# Reading a nanobody interface on a Flavobacteriales ATPase, change by change

The surface covered here has two characters. Helices rich in lysine and glutamate give it charge, while a neighbouring strand offers greasy side chains and open backbone. Loops complete the patch. A binder must therefore satisfy charges, bury hydrophobic groups and pair with backbone, all at once.

The target is an ATPase from Flavobacteriales, a protein that breaks down ATP; the sequence shown may be only one domain of it. The binder is a nanobody, a single antibody domain that makes contact largely through three loops, CDR1 to CDR3. Nothing here was tested at the bench: the structures and every effect on binding are a model's predictions.

Target sequence: MVKFIITGPESSGKTTLAKKLSEIYNICLVEEYARKYLNENENKYGFNDLLKIAYKQYENEKNCKQFCICDTDLITIKIWSNYKYSKCNSWIEEKIFKQSHEKRIYLLCKPDIKWEYDPQRENKKNRNEIFDIYEKEITKLNYPFFIIDGEKRLSKAQKIIKKFFK

Starting nanobody sequence: QVQLVESGGGLVQAGGSLRLSCAASGSISNIRASGWYRQAPGKQRELVATIFKSGDTDYADSVKGRFTISRDNAKNTVYLQMNSLKPEDTAVYYCRHIKIVDGLSYHYWGQGTQVTVSS

In silico complex, binder last:
């Protein structure tokens, strides 16, 4: 099993990229469960909801057989938990540690998509700060990772994924 | 081509100190992060400490306040000062350097040095 983890801050284009890669290569897609969970709960959540999201995200990875495109994973939830609550449930950290034996390849999306004036958009500085947290967390793990930036994100990601197909 | 060589391990009594060094046998440029990992018998290799190119550091909770990671950029050498050692710190300690080229990470590991802390 090879898992391509598409990750990064909000508004980094990760979900669009994950869906396109899944369609192009006919690879099983694990969607970001947090998006569905929050939409169903009117974006209201507390610390314990992050564990519920983590359980489902972790279990959904088991639905794929040979190759998997994952729109985020447990690392996103760990970063989210620590950023908002300054703590993370030990179950999440234990499962991340146990996943270290899996063949996981991280495509880390940089939030360098041009900012457009939209009063609903989050602070641009926050996205860069969160990207640095992602890079540090992924760097501490022993996984191959690739930074996806610039305008040709899809073609860059395709070049990476093709290395793992014969 | 490039080998990382750890030194400074050995046998020490509980409460004692050791200083680990990790030197490269060849040229490594553009190091993004360096770190120390350890593996006790029957356990998975775990992170001990990381130092990033920025100078930022991160430590495992079990070693915070006792261990200090540092580096000498001119020598491409990373150090781990280990104070107040406990028998639970007994493990093989591995050095790692990471560089990023064209967005891809390259990982270099040492062969490890034994640290044994007696009670």
């Amino acid at each position: 099993m090879v898992k391509f983890i598409i990750t990064g801050p909000e508004s980094s284009g990760k979900t669009t990229l994950a869906k396109k890669l899944s369609e192009i290569y006919n690879i099983c897609l694990v969607e970001e469960y947090a998006r569905k969970y929050l939409n169903e709960n009117e974006n209201k959540y507390g610390f314990n909801d992050l564990l519920k999201i983590a359980y489902k995200q972790y279990e959904n990875e088991k639905n794929c057989k040979q190759f998997c495109i994952c729109d985020t994973d447990l690392i996103t939830i760990k970063i989210w938990s620590n950023y908002k609550y300054s703590k993370c449930n030990s179950w999440i950290e234990e499962k991340i540690f146990k996943q270290s034996h899996e063949k996981r390849i991280y495509l880390l999306c940089k939030p360098d998509i041009k900012w457009e004036y939209d009063p609903q958009r989050e602070n641009k500085k926050n996205r860069n700060e969160i990207f640095d947290i992602y890079e540090k967390e992924i760097t501490k793990l022993n996984y191959p990772f690739f930074i996806i930036d610039g305008e040709k994100r899809l073609s860059k990601a395709q070049k990476i994924i093709k290395k793992f197909f014969k | 081509q490039v080998q990382l060589v750890e030194s400074g391990g050995g046998l020490v009594q509980a409460g004692g100190s050791l200083r680990l060094s990790c030197a490269a046998s060849g040229s490594i440029s553009n190091i993004r992060a360096s770190g120390w990992y350890r593996q006790a018998p029957g356990k998975q290799r775990e992170l001990v400490a990381t130092i990033f190119k920025s100078g930022d550091t991160d430590y495992a909770d079990s070693v915070k306040g006792r261990f200090t990671i540092s580096r000498d950029n001119a020598k491409n050498t990373v150090y781990l000062q280990m104070n107040s050692l406990k028998p639970e710190d007994t493990a093989v300690y591995y050095c790692r350097h990471i560089k990023i080229v064209d967005g891809l990470s390259y990982h270099y590991w040492g062969q490890g040095t034994q640290v044994t802390v007696s009670s």

Both chains are numbered sequentially from their first residue, so the nanobody numbers do not follow an antibody scheme.

The target's helices contribute Lys136, Lys140 and Glu135, its strand Phe145, Phe146 and Ile147, and its loops Leu141 to Pro144. In the starting design, the binder's CDR1 residue Arg32 forms a salt bridge with the target's Glu135. In CDR2, Phe52 lies against Lys136 and Thr139, while Asp56 and Asp58 pair with Lys136 and Lys140. CDR3 runs along the strand. Each candidate below changes the working design, which is the best one so far.

## Gly103→Val

Gly103 sits in the binder's CDR3, where its backbone hydrogen-bonds to the backbone of the target's Ile147. Valine adds a branched side chain at this point.

The candidate scores below the working design, which stays as it was. The model gives no dependable placement for Val103, so its contacts cannot be read. A likely reason is that the added bulk crowds a spot where glycine had none.

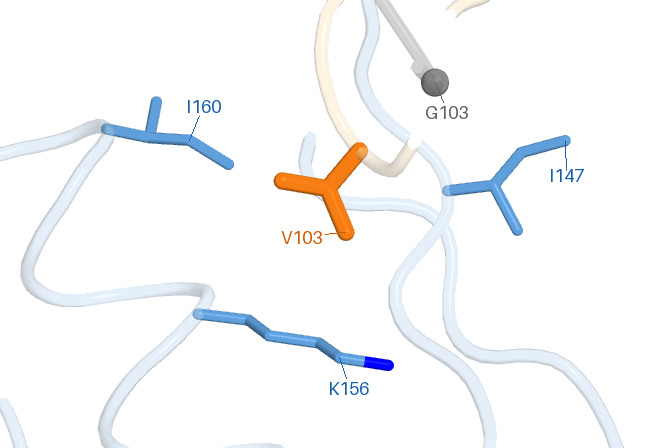
The binder's Gly103→Val, with old side chain gray, new one orange, and the target's Ile147, Lys156 and Ile160 blue. Throughout, dashed lines are the polar contacts of just the one model drawn; the description keeps to bonds found in a majority of the models.

## Ser105→Leu

Ser105, also in CDR3, meets the target's Phe145 in three ways: a backbone-to-backbone hydrogen bond, a side-chain hydrogen bond to the Phe145 backbone, and direct contact. Leucine is larger and cannot hydrogen-bond through its side chain.

In silico, the candidate underperforms the working design and is set aside. Leu105 has no reliable modelled position. Losing the serine hydroxyl, and with it a polar partner for the strand backbone, probably contributes.

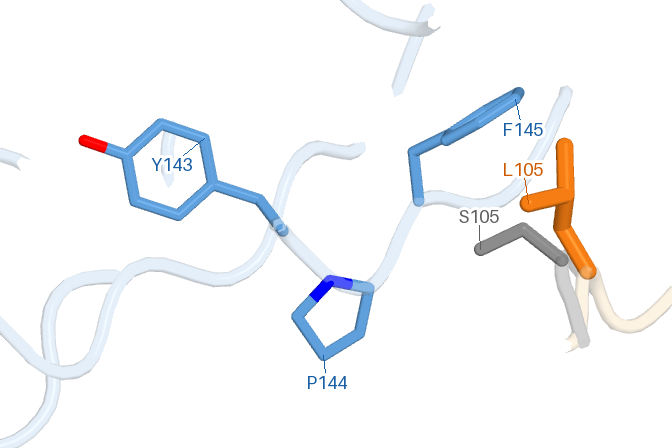
Ser105→Leu laid onto the earlier design's pose, near the target's Tyr143, Pro144 and Phe145.

## Ile98→Val

Ile98 is a CDR3 residue resting against the target's Thr139. Valine is also hydrophobic and branched, but one carbon shorter.

This candidate is a far better predicted binder than the working design and replaces it, so Val98 is carried forward. Val98 keeps Thr139 and also reaches the target's Phe145, while the binder's Phe52 gains contact with Lys140. The smaller side chain may let the surfaces settle together more closely, though these modest gains hardly account for so large an effect.

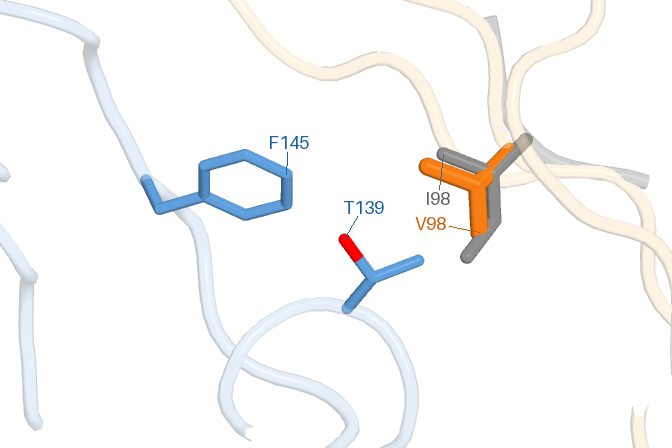
Ile98→Val in CDR3, beside the target's Thr139 and Phe145.

## Ser105→Asp

Ser105 still makes its three interactions with the target's Phe145. Aspartate is polar like serine, but brings a negative charge.

The candidate is inferior by the score, and by a wide margin; the working design keeps Ser105. The model does not place Asp105 with confidence. Leucine lacked the polar group, whereas aspartate keeps polarity but probably pays for putting a charge beside an aromatic ring.

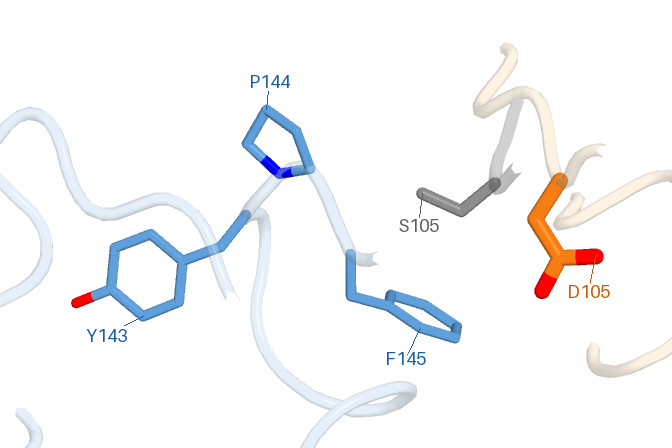
Ser105→Asp laid onto the earlier design's pose, near the target's Tyr143, Pro144 and Phe145.

## Tyr106→Phe

Tyr106 lies in CDR3 but has no lasting contact with the target. Phenylalanine keeps the ring and drops the hydroxyl.

The change is expected to help: the candidate scores plainly above the working design, and Phe106 joins Val98 in it. Phe106 does not touch the target steadily either, so the contacts leave the gain unexplained. An effect within the nanobody itself is possible.

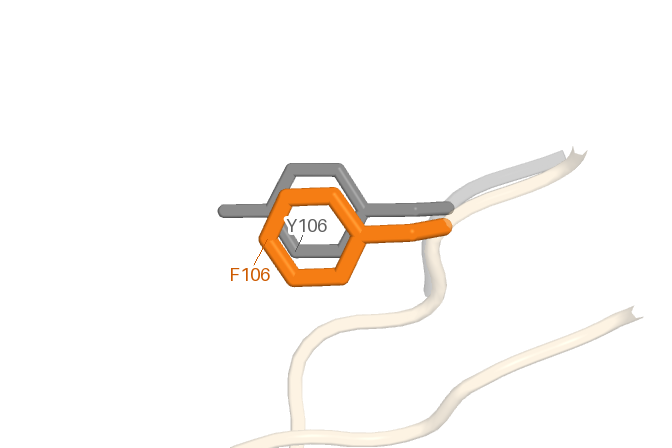
Tyr106→Phe in CDR3, where no target residue is close enough to be drawn.

## Ser54→Tyr, Gly103→Phe and Leu104→Phe

Three changes arrive together. Ser54, in CDR2, only grazes the target's Lys136. In CDR3, Gly103 makes its backbone bond to Ile147, and Leu104 lies against Phe146. All three positions receive large aromatic side chains.

The result is a far poorer predicted binder, and none of the three is kept. No trustworthy position emerges for any of the new residues. Too much bulk is a plausible cause, but the changes cannot be blamed separately.

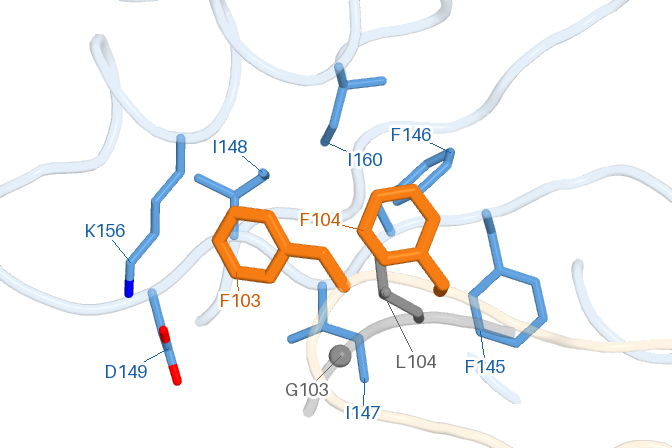
Gly103→Phe and Leu104→Phe laid onto the earlier design's pose, near the target's Phe145, Phe146 and Ile147.

## Arg32→Tyr, Asp58→Asn and Gly103→Tyr

Arg32 holds its salt bridge with the target's Glu135. Asp58, in CDR2, pairs with and lies against Lys140, although it also sits near the like-charged Glu137. Gly103 bonds to the Ile147 backbone. Tyrosine, asparagine and tyrosine replace them.

Together these changes are expected to hurt badly, and the working design is unchanged. The modelled contacts are too uncertain to interpret. Two charged side chains have become neutral while position 103 has gained bulk; any of these could matter.

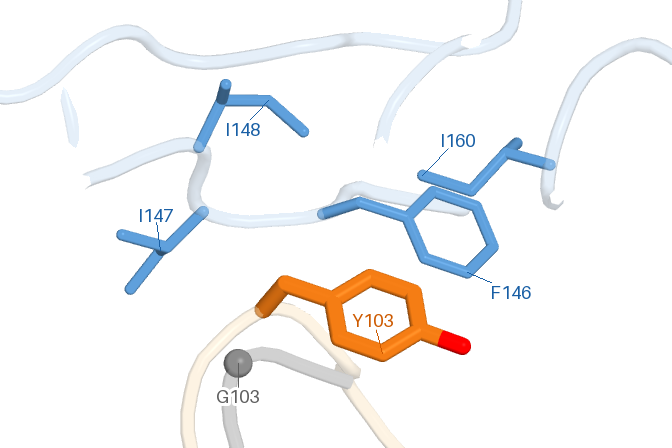
Gly103→Tyr laid onto the earlier design's pose, near the target's Phe146, Ile147 and Ile160.

## Arg32→Met, Ala33→Leu and Ser105→Leu

This candidate replaces Arg32, with its salt bridge to Glu135; Ala33, a CDR1 residue that only brushes Thr139; and Ser105, with its bonds to Phe145. Every replacement is hydrophobic.

It falls far short of the working design in the predictions and is dropped. None of the three new residues has a dependable position. The set gives up both a charge and a polar group that had partners on the target, which may explain the drop, but the shares remain unknown.

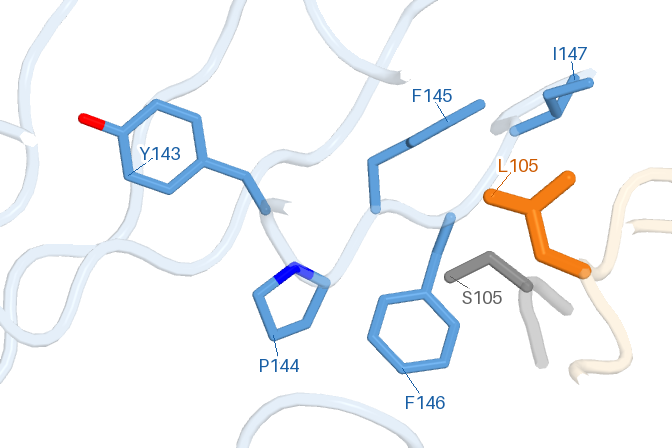
Ser105→Leu in CDR3, near the target's Tyr143, Pro144, Phe145, Phe146 and Ile147.

## Ser34→Gln

Ser34 is in CDR1 and has no steady contact with the target. Glutamine is longer but still polar and uncharged.

The candidate scores level with the working design, which is retained with Ser34. Gln34 finds no steady target contact either, which fits the absence of any real effect.

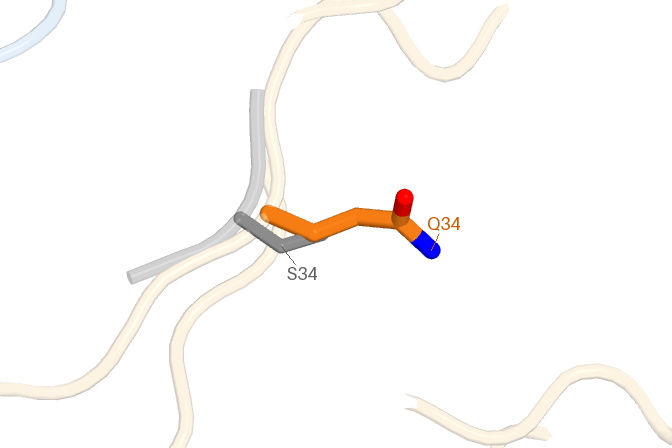
Ser34→Gln in CDR1, where no target residue is close enough to be drawn.

## Arg32→Tyr

Here the CDR1 change is made alone. Arg32 starts from its salt bridge with the target's Glu135; tyrosine offers an aromatic ring without the positive charge.

By the score, the candidate is inferior to the working design, and Arg32 stays. Tyr32 lies against Glu135 and Thr139, so contact survives but the salt bridge does not. That lost charge pairing is the likely cost.

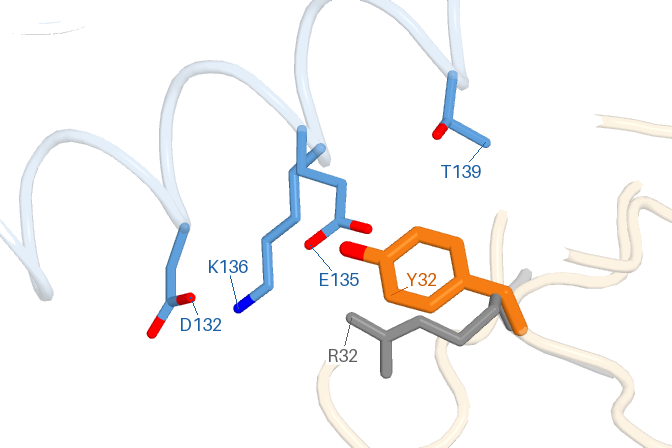
Arg32→Tyr in CDR1, near the target's Asp132, Glu135, Lys136 and Thr139.

## Arg32→Tyr, Ser34→Gln and Leu104→Glu

Both CDR1 changes return, now with one in CDR3. Arg32 pairs with the target's Glu135, Ser34 has no steady contact, and Leu104 rests against Phe146. Glutamate at 104 brings a negative charge.

The trio outperforms the working design in silico by a plain margin, so Tyr32, Gln34 and Glu104 all enter it. Glu104 keeps contact with Phe146 and adds a salt bridge with the target's Lys163. Tyr32 again touches Glu135 and Thr139, and the binder's Ile100 gains Glu135, while His107 loses a hydrogen bond to Asn142. Since the CDR1 changes gave no gain singly, the new salt bridge is the likeliest source, though Leu104→Glu was never tried alone.

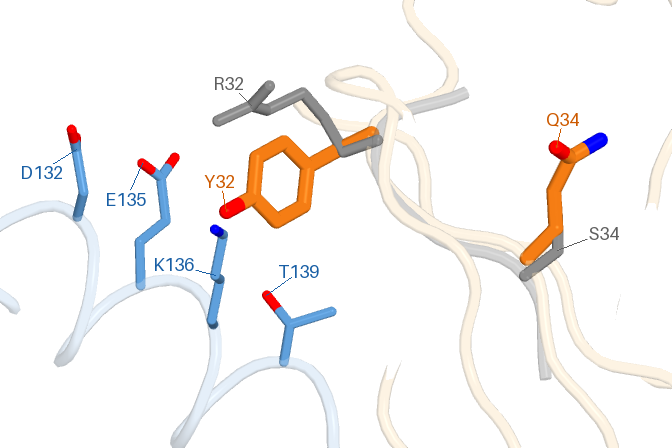
Arg32→Tyr and Ser34→Gln in CDR1, near the target's Asp132, Glu135, Lys136 and Thr139.

## Asp56→Glu

Asp56, in CDR2, forms a salt bridge with the target's Lys136. Glutamate has the same charge on a slightly longer side chain.

There is essentially nothing to choose between the two by the score, and the working design keeps Asp56. Glu56 preserves the salt bridge and adds some contact with Lys136; His107 regains its bond to Asn142. Keeping the negative charge probably explains why so little changes.

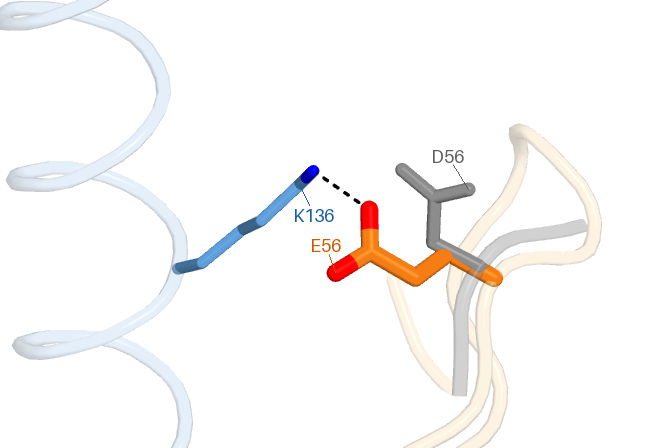
Asp56→Glu in CDR2, beside the target's Lys136.

## Ile100→Gly

Ile100 is a hydrophobic CDR3 residue touching the target's Glu135, Phe145 and Ile147. Glycine removes its side chain entirely.

The candidate ranks far below the working design, so Ile100 remains. Gly100 has no steady target contact. Tyr32 picks up Phe145, but at the framework edge Gln44 loses a hydrogen bond to the Phe97 backbone and Glu46 loses contact with Phe97. Lost hydrophobic burial on the strand is the probable main cost.

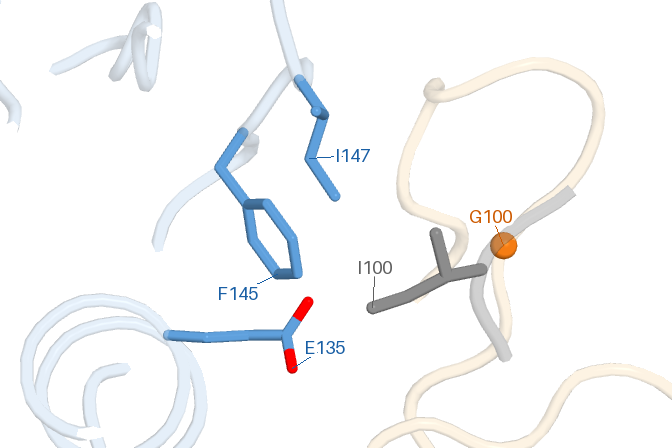
Ile100→Gly in CDR3, near the target's Glu135, Phe145 and Ile147.

## Tyr32→Asp, Phe52→Trp and Glu104→Arg

Tyr32 touches the target's Glu135 and Thr139. Phe52 lies across Lys136, Thr139 and Lys140, and Glu104 contacts Phe146 while pairing with Lys163. The replacements are an acid, a larger aromatic and a base.

This combination is predicted to be much the weaker binder, and nothing from it is kept. The new side chains have no reliable placement. Asp32 would face an acidic Glu135 and Arg104 a basic Lys163, so like charges may contribute, but the three effects cannot be separated.

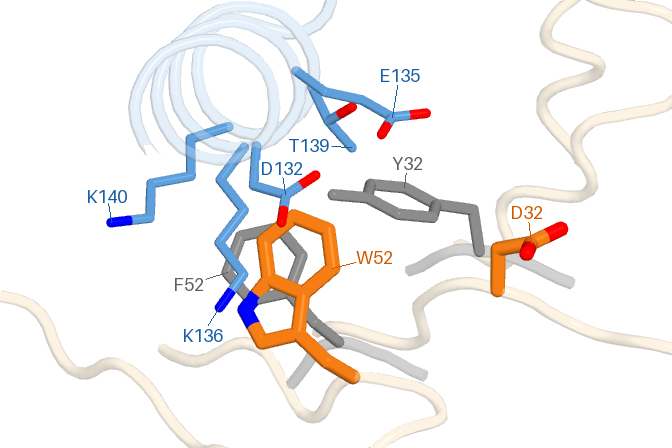
Tyr32→Asp and Phe52→Trp, near the target's Asp132, Glu135, Lys136, Thr139 and Lys140.

## Phe52→Asp

Phe52 now changes alone, starting from its broad contact with the target's Lys136, Thr139 and Lys140. Aspartate swaps the ring for a small, negatively charged group.

The change is expected to hurt, and severely; Phe52 stays. Asp52 does gain a salt bridge with Lys136, and Tyr32 gains a hydrogen bond to Glu135. Yet Glu46 loses Phe97 and Ile100 loses Glu135. The new charge pairing seems unable to repay the aromatic contact given up.

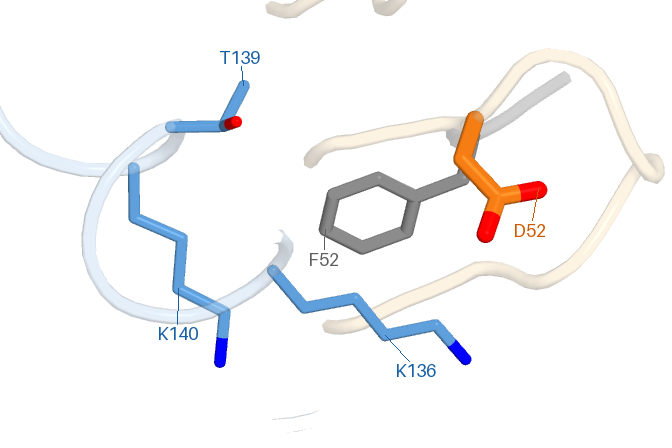
Phe52→Asp in CDR2, near the target's Lys136, Thr139 and Lys140.

## Phe52→Thr

The same CDR2 residue, with the same three target neighbours, is replaced by threonine, which is small and uncharged.

Again the candidate lands far below the working design, which keeps Phe52. Thr52 has no steady target contact, and Asp56 loses its salt bridge with Lys136. Tyr32, Asp58 and His107 each gain an interaction, without rescuing the score. As with aspartate, a small side chain apparently cannot replace the ring's contact area.

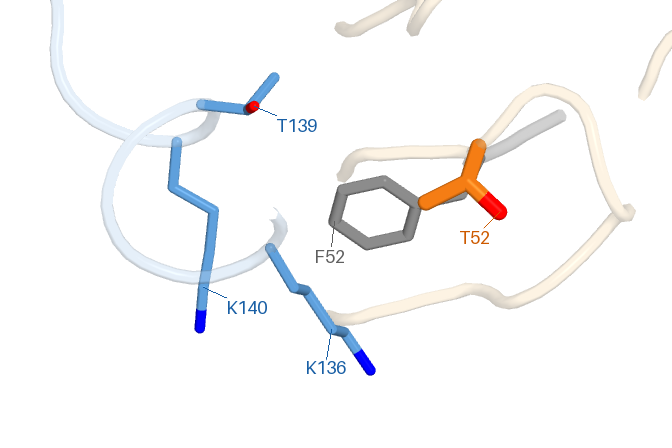
Phe52→Thr in CDR2, near the target's Lys136, Thr139 and Lys140.

## Tyr32→Ser

Tyr32 rests against the target's Glu135 and Thr139. Serine is much smaller, though still polar.

The score hardly moves, and the working design keeps Tyr32. Ser32 makes only slight contact with the same two residues, and Ile100 loses Glu135. Tyrosine's extra contact therefore seems to contribute little here.

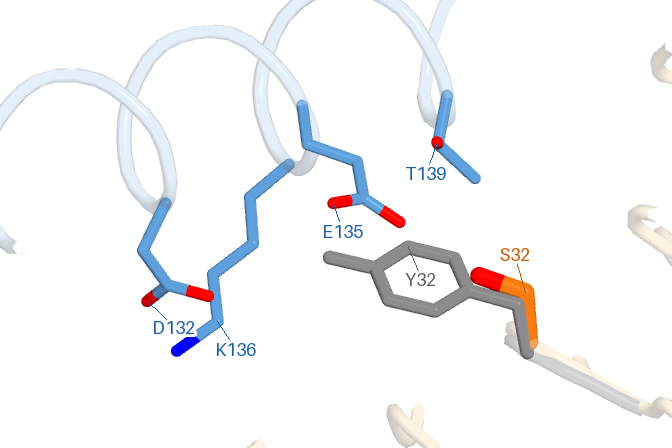
Tyr32→Ser in CDR1, near the target's Asp132, Glu135, Lys136 and Thr139.

## Asp56→Trp, Arg96→His and Glu104→Gln

Asp56 pairs with the target's Lys136. Arg96, in CDR3, hydrogen-bonds through its side chain to the backbones of Thr139 and Leu141. Glu104 contacts Phe146 and pairs with Lys163. Tryptophan, histidine and glutamine take their places.

The candidate is far inferior by the score, and the working design stands. Trp56 merely skims Lys136, His96 bonds to Asn142 instead, and Gln104 keeps Phe146 without the salt bridge. Losing two negative charges that faced lysines may well matter, but Arg96→His is mixed in with them.

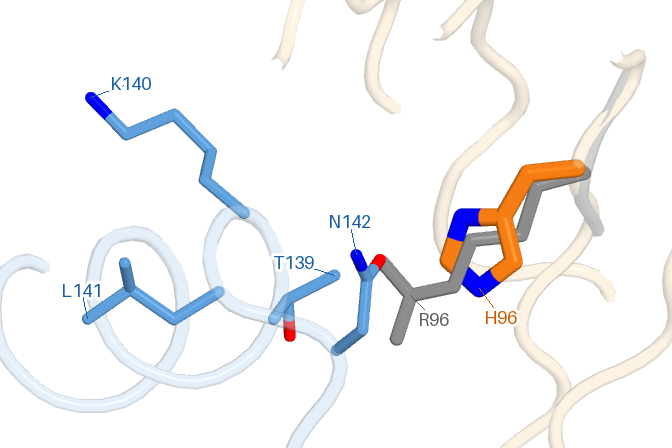
Arg96→His in CDR3, near the target's Thr139, Lys140, Leu141 and Asn142.

## The final design

The best design overall carries five changes from the start: Arg32→Tyr, Ser34→Gln, Ile98→Val, Leu104→Glu and Tyr106→Phe. It is a far better predicted binder than the starting nanobody, and the model is confident of its interface. Whether it binds in reality is unknown.

Final nanobody sequence: QVQLVESGGGLVQAGGSLRLSCAASGSISNIYAQGWYRQAPGKQRELVATIFKSGDTDYADSVKGRFTISRDNAKNTVYLQMNSLKPEDTAVYYCRHVKIVDGESFHYWGQGTQVTVSS

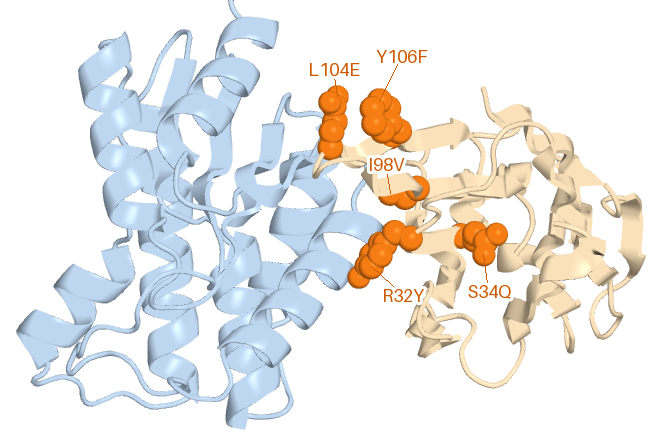
The whole final complex, with the target pale blue, the binder pale orange, and the side chains that differ from the start as orange spheres.

## What this target wants from a binder

Along the target's strand, the predictions favor a compact, well-fitted CDR3. Position 103 should stay glycine: valine alone scores worse, and the larger residues fail in combinations. Position 105 favors serine, small and able to hydrogen-bond, over leucine or aspartate. Position 100 needs a hydrophobic side chain rather than glycine, and valine at 98 is strongly preferred to isoleucine.

Over the lysine-rich helix, position 52 calls for a broad aromatic. Phenylalanine serves well, small replacements do not, and tryptophan was seen only in a failed combination. Position 56 favors a negative charge facing Lys136, with aspartate and glutamate equivalent. Glutamate at 104 probably helps by pairing with Lys163, though it was only ever tested alongside other changes. Keeping Asp58 and Arg96 is prudent, but neither was tested alone.

Position 32 is subtler. Arginine beat tyrosine when compared directly, yet tyrosine came along in a winning combination, where serine later did equally well. Arginine was not retried there, so it remains an open option. Phenylalanine at 106 is favored for reasons the contacts do not show.

What the predictions advise against is bulk at 103, charge at 105, and the loss of hydrophobic contact at 52 or 100. Putting like charges opposite the target's lysines and glutamates also looks unwise, though that was tried only within a combination.